# Shaping an antibody for a nucleotidyltransferase domain

How does an antibody grip a surface that mixes oily side chains with charges of both signs? It must cover helical leucines without stranding nearby lysine, arginine and acidic residues, and a neighboring strand adds backbone groups that need partners. This is the problem posed by a polymerase beta nucleotidyltransferase domain-containing protein from unclassified Chloroflexota.

Target sequence: MRDALPKLSRRRRAALRARYGLASATLFGSAARGQLGPASDIDVAVRFSGPPKLRDLLDLERELEDAFDRDVDIVLQDSVKPRLRREIERSGVPLLP

Starting antibody Fv: VH: QVQLVESGGGVVQPGRSLRLSCASSGFSFTSALFHWVRQPPGKGLEWVAFIGYKDGLKYYSDSVKGRFTISRDNSKNTVYLQMNSLRAEDTALYYCARTDYDDEYPLPLPYWGQGTLVTVSS VL: EIVLTQSPSSLSASVQDRVTITCRASQVVENELAWFQQKPGKAPKLLIYAASNLQSGVPSRFRGSGSGTDFTLTISSLQPEDFATYYCQQYDIVPLTFGGGTKVDIK

The predicted pose of the binder on its target:
Amino acid sequence: MRDALPKLSRRRRAALRARYGLASATLFGSAARGQLGPASDIDVAVRFSGPPKLRDLLDLERELEDAFDRDVDIVLQDSVKPRLRREIERSGVPLLP
Amino acid sequence: QVQLVESGGGVVQPGRSLRLSCASSGFSFTSALFHWVRQPPGKGLEWVAFIGYKDGLKYYSDSVKGRFTISRDNSKNTVYLQMNSLRAEDTALYYCARTDYDDEYPLPLPYWGQGTLVTVSS
Amino acid sequence: EIVLTQSPSSLSASVQDRVTITCRASQVVENELAWFQQKPGKAPKLLIYAASNLQSGVPSRFRGSGSGTDFTLTISSLQPEDFATYYCQQYDIVPLTFGGGTKVDIK
Repeated sequence: MRDALPKLSRRRRAALRARYGLASATLFGSAARGQLGPASDIDVAVRFSGPPKLRDLLDLERELEDAFDRDVDIVLQDSVKPRLRREIERSGVPLLP
Repeated sequence: QVQLVESGGGVVQPGRSLRLSCASSGFSFTSALFHWVRQPPGKGLEWVAFIGYKDGLKYYSDSVKGRFTISRDNSKNTVYLQMNSLRAEDTALYYCARTDYDDEYPLPLPYWGQGTLVTVSS
Repeated sequence: EIVLTQSPSSLSASVQDRVTITCRASQVVENELAWFQQKPGKAPKLLIYAASNLQSGVPSRFRGSGSGTDFTLTISSLQPEDFATYYCQQYDIVPLTFGGGTKVDIK
């Protein structure tokens, strides 16, 4: 599997933090392993700095889909089951270093 | 016209599980947002969970986090609430509510089902 | 979490009375506030969204107003079908929250 994702510029990463109040955004699943198929969704785990607005949860997913030109599935990292949370923490690829 | 029908309620003992279903009719199921809202008998409304227009974006109230899982099956136009480790305080009428996503308009809850009753009792 | 405090918790009124119900939020809500009516045995019915917008099919005697932390539902001339319990709800910040309700009874 080859490179499947465009990288986010430093300016775009900073804008995402500021716009949505993101503490972190982490790739996991097939994208993180470099095994993204042509029709596969991108899995992203996020943390917010404070309680998010409902609108922002929805708008963030759309904005990431525009950036990657592909469907994106967002999960809240602190709301997934503990086994997946630990996998994300150990093996995930940060989008906002 | 949007209609929501909840099912799967019943009487169960504490510690057991139930799965609620919400069948949604009308166009545009895949762009719709869904909530579960519950009402204990004689009490007020309590928001339980939210699922975005995809099966990945979910948010839960603290009272149910870790025990309940919301999900959707777009091929069946159905939203689910898997309720594990049920407690007496989960006893309530469970409503499914729907709003249609729009990036410019407010996202209130105009569409509600009639609810399905869950009773958790020894 | 945003706590919504409704006042009063109950009231008695006569047909054609002007009724005012308040909802105070524990922190600022950016206009994403709704009002619901609920009759016994029925699902909640959306009356007002975005603080002041009347939902389609709702009589014009219902008015929502307010911003920030202080919101008001006014029924300008109470009708027999308006005896119900009323809830405010904020849908701005997750988790979504409801007020405790205001029961409007026949005097």

Binder residues are marked HC (heavy chain) or LC (light chain), and all others belong to the target. Numbering runs sequentially along each chain. Every structure and outcome here is a model's prediction, with no experiment behind it. Each candidate is compared with the working design, the best so far.

## Candidate 1

Q: What follows from HC F50H/L107W with LC V94W?

A: Computed binding goes down sharply. No reliable pose emerges, so the new contacts are unknown. Originally, HC F50 covers target L54 and L58, LC V94 nestles against P52, L54 and L57, and HC L107 has no steady partner. Added polarity or bulk may disturb this nonpolar patch.

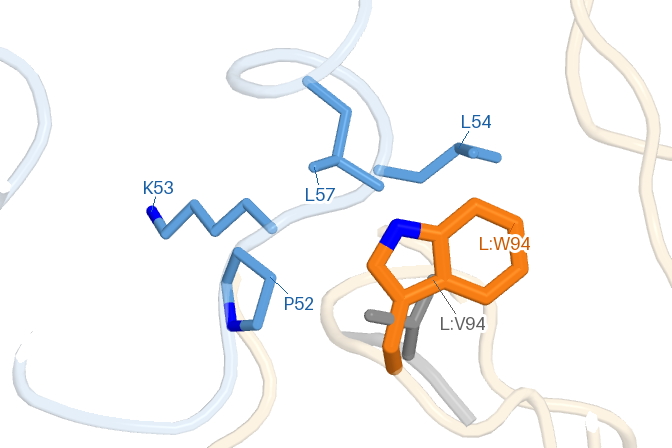
LC V94W, laid onto the earlier pose, near target P52, K53, L54 and L57, with old side chains gray, new ones orange and the target blue. In every panel, a dashed line is a polar contact in that particular model; the text goes by what most predictions agree on, which may be fewer bonds.

## Candidate 2

Q: How does HC Y53F/L57A/Y101E fare?

A: It is predicted to impair binding. At HC 57, alanine loses leucine's packing on target L57 and I74 and its backbone hydrogen bond to I74. HC E101 gains a salt bridge to R62 but gives up contacts with L58 and D59, while HC 53 stays peripheral. Lost packing may outweigh the new charge pair.

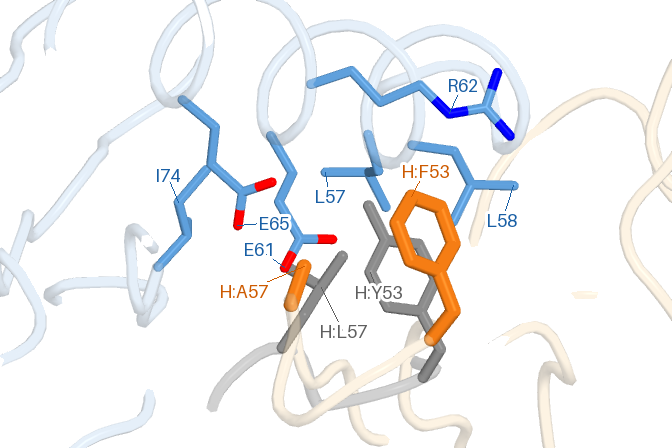
HC L57A/Y53F near target L57, E61, R62 and I74.

## Candidate 3

Q: What about HC L57Y/E104W?

A: The pair is predicted to be harmful. HC Y57 packs against target L58, E61 and I74 and hydrogen-bonds to E61, but the backbone link to I74 disappears. HC W104 finds no lasting partner, and two binder contacts with P52 lapse, suggesting a shifted fit.

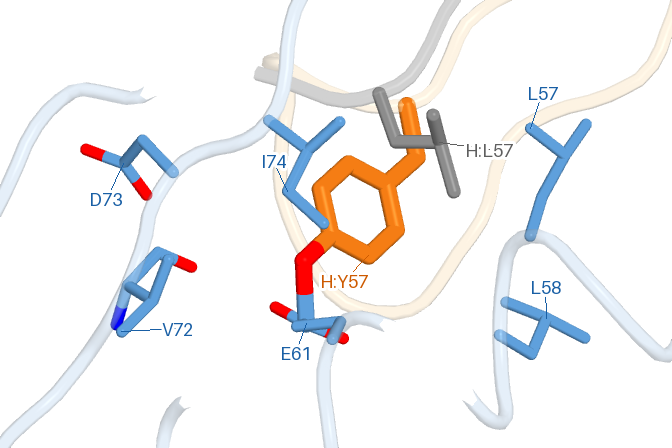
HC L57Y near target L58, E61 and I74.

## Candidate 4

Q: Does HC Y53K/K54Q/Y101K change anything?

A: The combination is predicted to be neutral. Yet HC 54 loses salt bridges to target E65 and D71, HC 101 loses L58, D59 and R62, and HC K53 approaches the like-charged R62. New packing of HC Y105 on R55 hardly explains this tolerance.

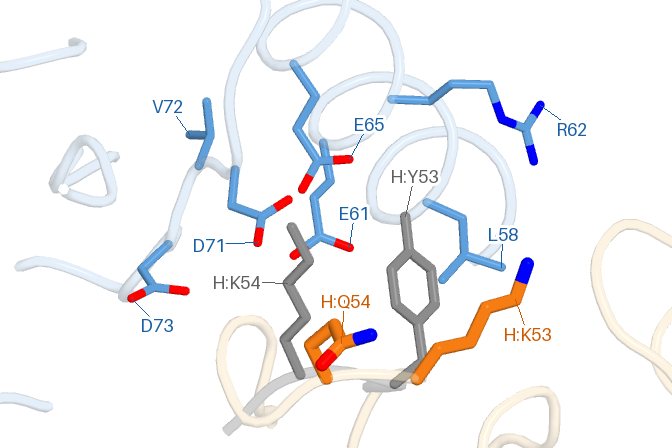
HC K54Q/Y53K near target R62, E65 and D71.

## Candidate 5

Q: What does HC L57Q do alone?

A: It is predicted to be harmless, with no gain. Glutamine leaves target L57 and I74, instead packing on L58 and E61 and hydrogen-bonding to E61. This exchange may compensate for the lost backbone bond.

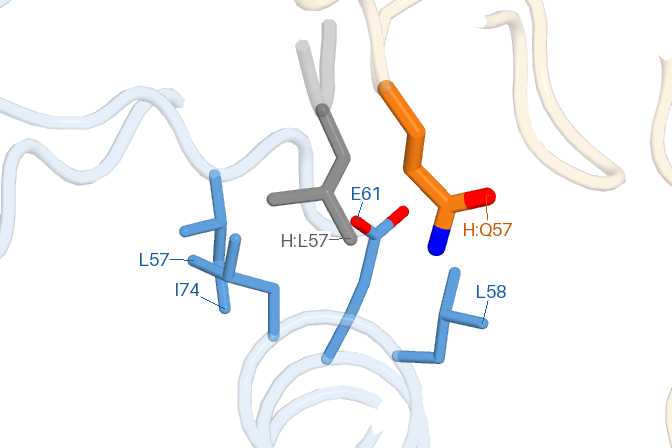
HC L57Q near target L57, L58, E61 and I74.

## Candidate 6

Q: And HC D102L/L107D with LC L96F?

A: These are predicted to be strongly deleterious, and the model cannot settle on a pose. Beforehand, HC D102 makes a backbone hydrogen bond to target R55, and LC L96 touches L54. Crowding at L54 or a disturbed HC CDR3 loop could be responsible.

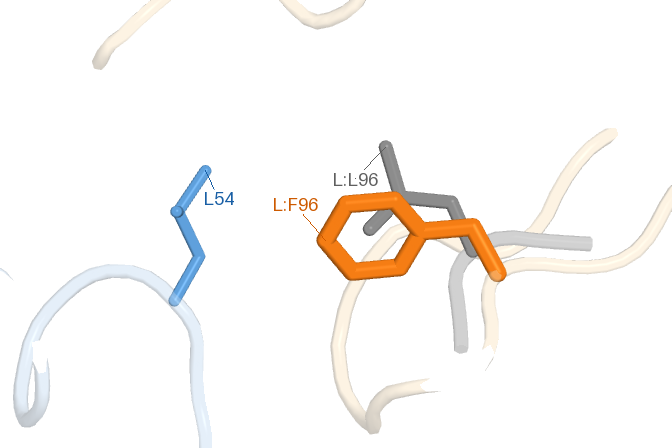
LC L96F beside target L54.

## Candidate 7

Q: What happens with HC L57E?

A: Computed binding goes down. Glutamate abandons target L57 and I74 and lies against the negative E61. Since the similarly shaped but uncharged glutamine is tolerated, repulsion is the likely cause.

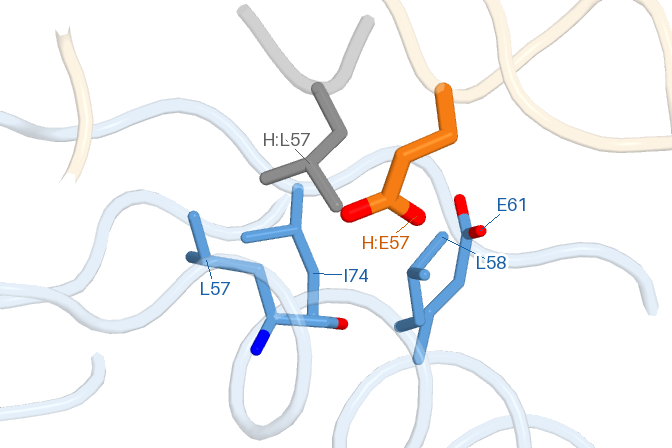
HC L57E near target L57, E61 and I74.

## Candidate 8

Q: Does HC L107I matter?

A: Predicted binding holds level. Neither isomer touches the target steadily. Nearby, HC Y101 releases L58 and D59, and HC D102 releases R55, so those contacts appear dispensable.

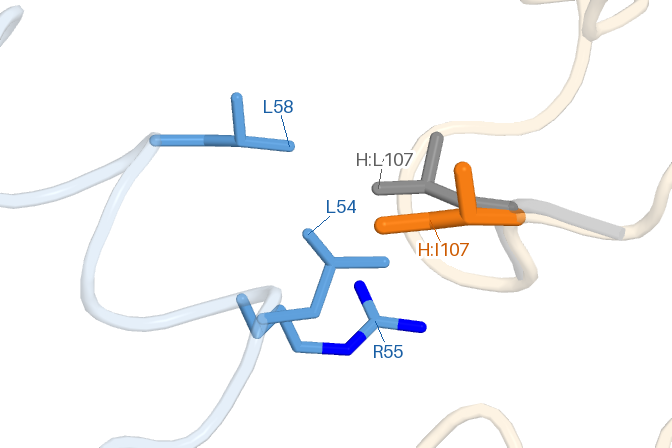
HC L107I near target L54, R55 and L58.

## Candidate 9

Q: How do HC G52D/D103T and LC L96Y perform?

A: Together they are predicted to impair binding. HC D52 brings a negative charge near target E61, and HC 103 trades its R62 salt bridge for a backbone hydrogen bond to R55. LC Y96 still meets L54, but LC V94 loses packing on P52 and L57. Any of these changes could contribute.

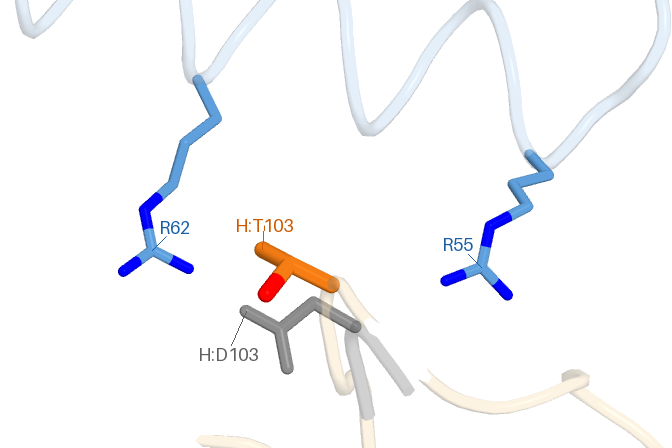
HC D103T near target R55 and R62.

## Candidate 10

Q: What is the effect of HC Y101L?

A: The substitution is predicted to be neutral. Tyrosine's hydrogen bonds to target D59 and R62 and its packing on L58 give way to simple packing on R62. Such polar bonds may offer little beyond what water provides.

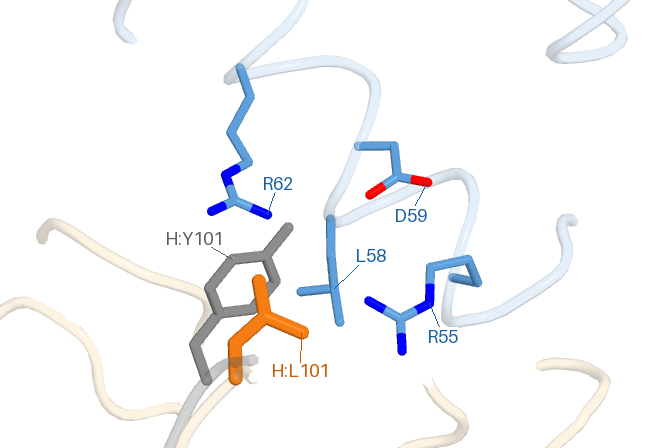
HC Y101L near target L58, D59 and R62.

## Candidate 11

Q: Where does HC L33G/F50I/Y101E lead?

A: It is predicted to be deleterious. HC G33 no longer reaches target L58, HC I50 only grazes L54, and HC E101 has no stable partner. Uncovering the helix's leucines plausibly costs more than a new salt bridge from LC E32 to R55 repays.

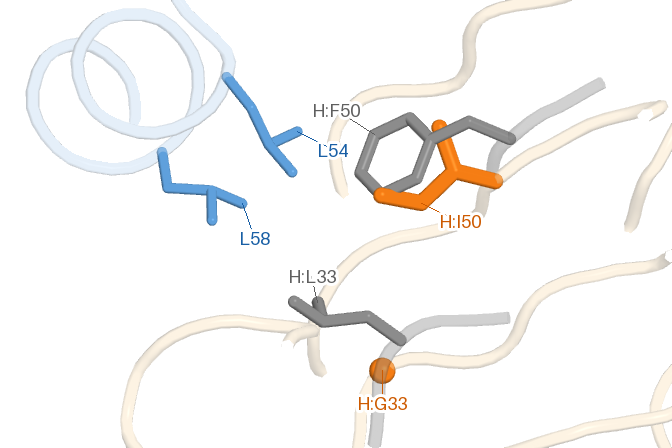
HC F50I/L33G near target L54 and L58.

## Candidate 12

Q: What comes of HC G56W with LC D92Y?

A: The pair is predicted to improve binding and becomes the working design. Where glycine merely brushes the target's strand, HC W56 packs on I74 and L76. LC Y92 keeps the backbone bond to L54 and adds packing and a hydrogen bond with K53. Either ring may help by burying more surface.

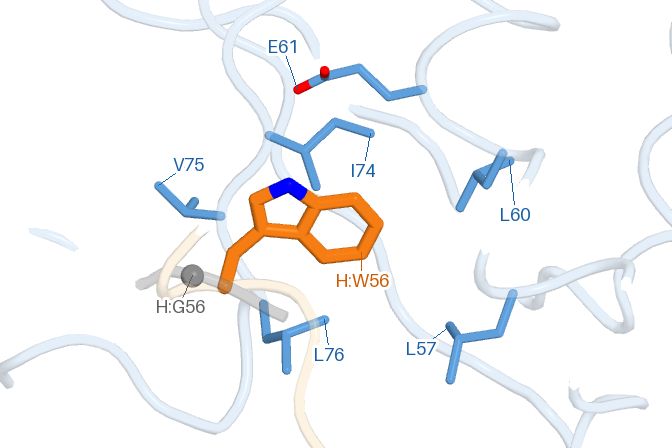
HC G56W near target I74, V75 and L76, with the two designs superposed.

## Candidate 13

Q: How about HC F50Y/K54S with LC Y92D?

A: Computed binding goes down steeply. HC Y50 preserves packing on target L54 and L57, though it brings a hydroxyl to nonpolar surroundings. HC S54 reduces a salt bridge with E61 to a hydrogen bond, and LC D92 lets go of K53. The blame cannot be divided.

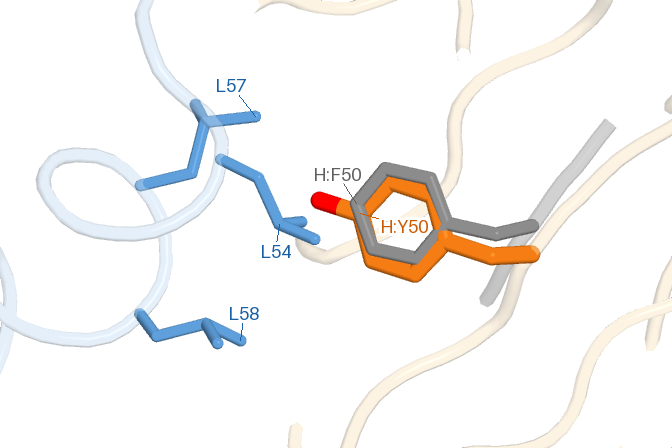
HC F50Y near target L54, L57 and L58.

## Candidate 14

Q: What does LC V94M do?

A: It is predicted to be beneficial and is carried forward. Methionine keeps the backbone bond to target P52 and packing on P52 and L54, while exchanging P51 for L57. Its long, flexible side chain probably fits this hydrophobic patch better. HC K54 also moves from E61 to E65 and D73.

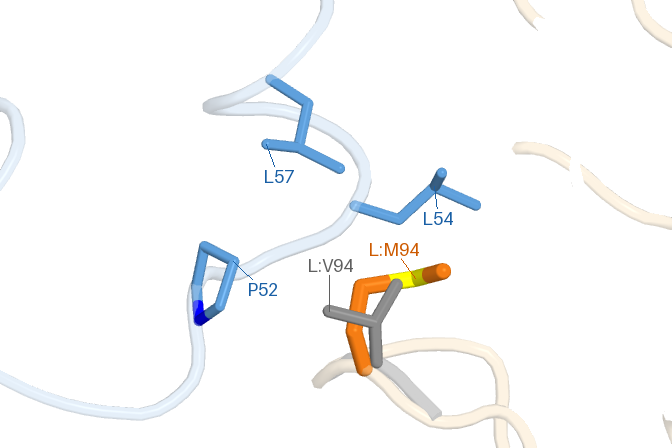
LC V94M near target P52, L54 and L57, with the two designs superposed.

## Candidate 15

Q: What results from HC S28G/W56S/P108A?

A: Computed binding goes up, and all three enter the working design. HC W56, by now resting on target D73 and V75, gives way to a serine that packs on D73 and hydrogen-bonds to the I74 backbone. HC K54 gains a bond to the V72 backbone. A closer fit to the strand is plausible, although HC 28 and 108, without steady target contacts, could act through loop shape.

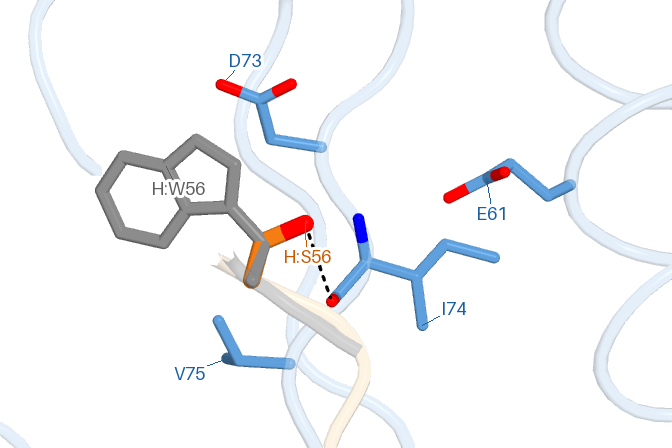
HC W56S near target D73, I74 and V75.

## Candidate 16

Q: How does HC K54Y/S56I turn out?

A: It is predicted to be very harmful. HC Y54 forfeits lysine's salt bridges to target E65 and D73 and its contacts with D71 and V72. HC I56 still touches D73 but has no hydroxyl for I74, and HC L57 loses its backbone bond there too. The polar network along the strand seems to unravel.

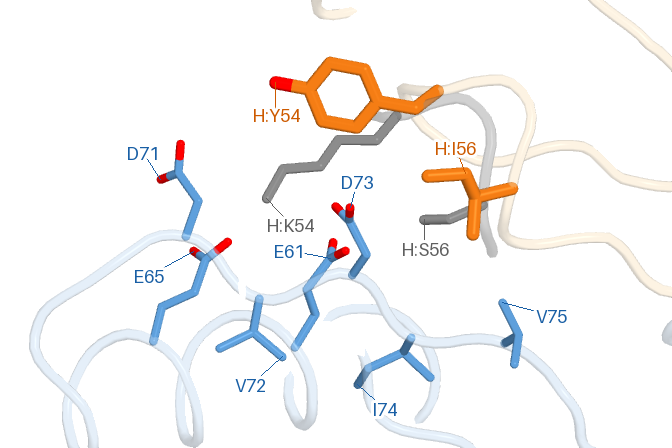
HC S56I/K54Y near target E65, D71, V72, D73 and I74.

## Candidate 17

Q: What happens with LC Y92G?

A: Computed binding barely moves. Glycine loses the contacts with target K53 but retains the backbone bond to L54, and LC E30 forms a salt bridge with K53. The ring appears optional here.

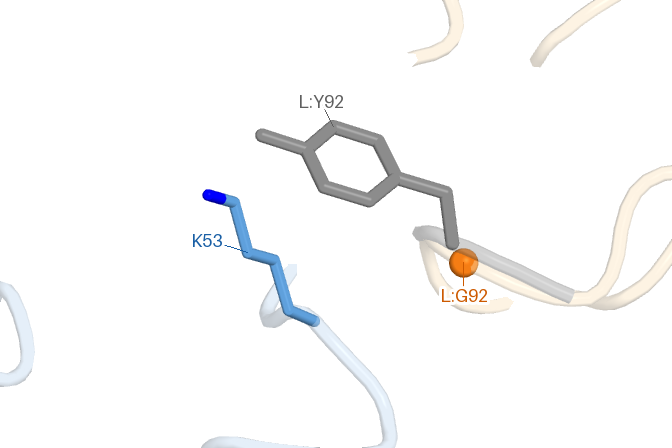
LC Y92G beside target K53.

## Candidate 18

Q: And HC Y101T with LC Y92F/L96V?

A: The set is predicted to be neutral and is not kept. HC T101 drops contacts with target R55 and L58, and LC V96 falls short of L54. LC F92 loses the hydrogen bond to K53 but keeps its packing and the L54 backbone bond, which may be enough.

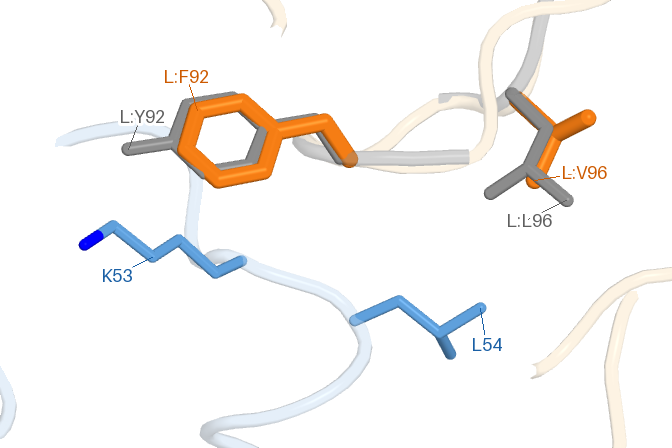
LC Y92F/L96V near target K53 and L54.

## What this target wants

Candidate 15 is the best design, carrying HC S28G/G56S/P108A and LC D92Y/V94M. Its modelled interface is confident, and its predicted binding far exceeds that of the start.

Final sequence: VH: QVQLVESGGGVVQPGRSLRLSCASSGFGFTSALFHWVRQPPGKGLEWVAFIGYKDSLKYYSDSVKGRFTISRDNSKNTVYLQMNSLRAEDTALYYCARTDYDDEYPLALPYWGQGTLVTVSS VL: EIVLTQSPSSLSASVQDRVTITCRASQVVENELAWFQQKPGKAPKLLIYAASNLQSGVPSRFRGSGSGTDFTLTISSLQPEDFATYYCQQYYIMPLTFGGGTKVDIK

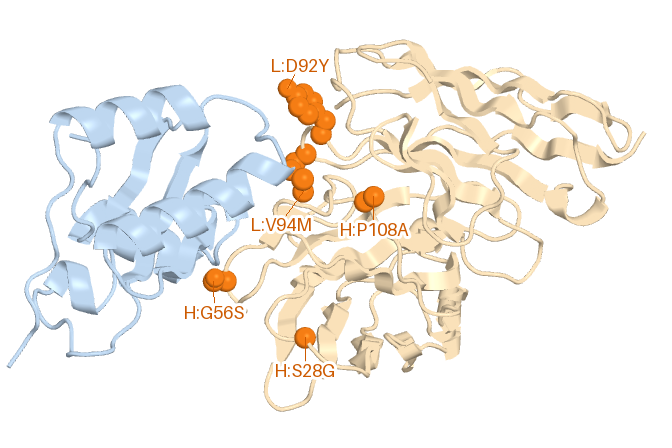
The final complex, with the target pale blue, the binder pale orange and side chains that differ from the start as orange spheres.

The predictions favor nonpolar cover for target P52, L54, L57 and L58, supplied by LC M94 and HC L33, F50 and L57. Methionine at LC 94 is the only gain traced to a single substitution. LC 92 and 94 also anchor the interface through backbone bonds to target L54 and P52.

Along the target's strand, the favored arrangement is lysine at HC 54 for E65 and D73, with a small hydrogen-bonding serine at HC 56 for I74, though neither is tested alone. HC D103 supplies an acid for R62. HC 101 and the LC 92 side chain are comparatively forgiving.

The predictions argue against negative charge near target E61, especially at HC 57. With less certainty, because the substitutions come in groups, they also discourage stripping away the leucines' cover, replacing HC F50, or putting large aromatic rings at LC 94 and 96.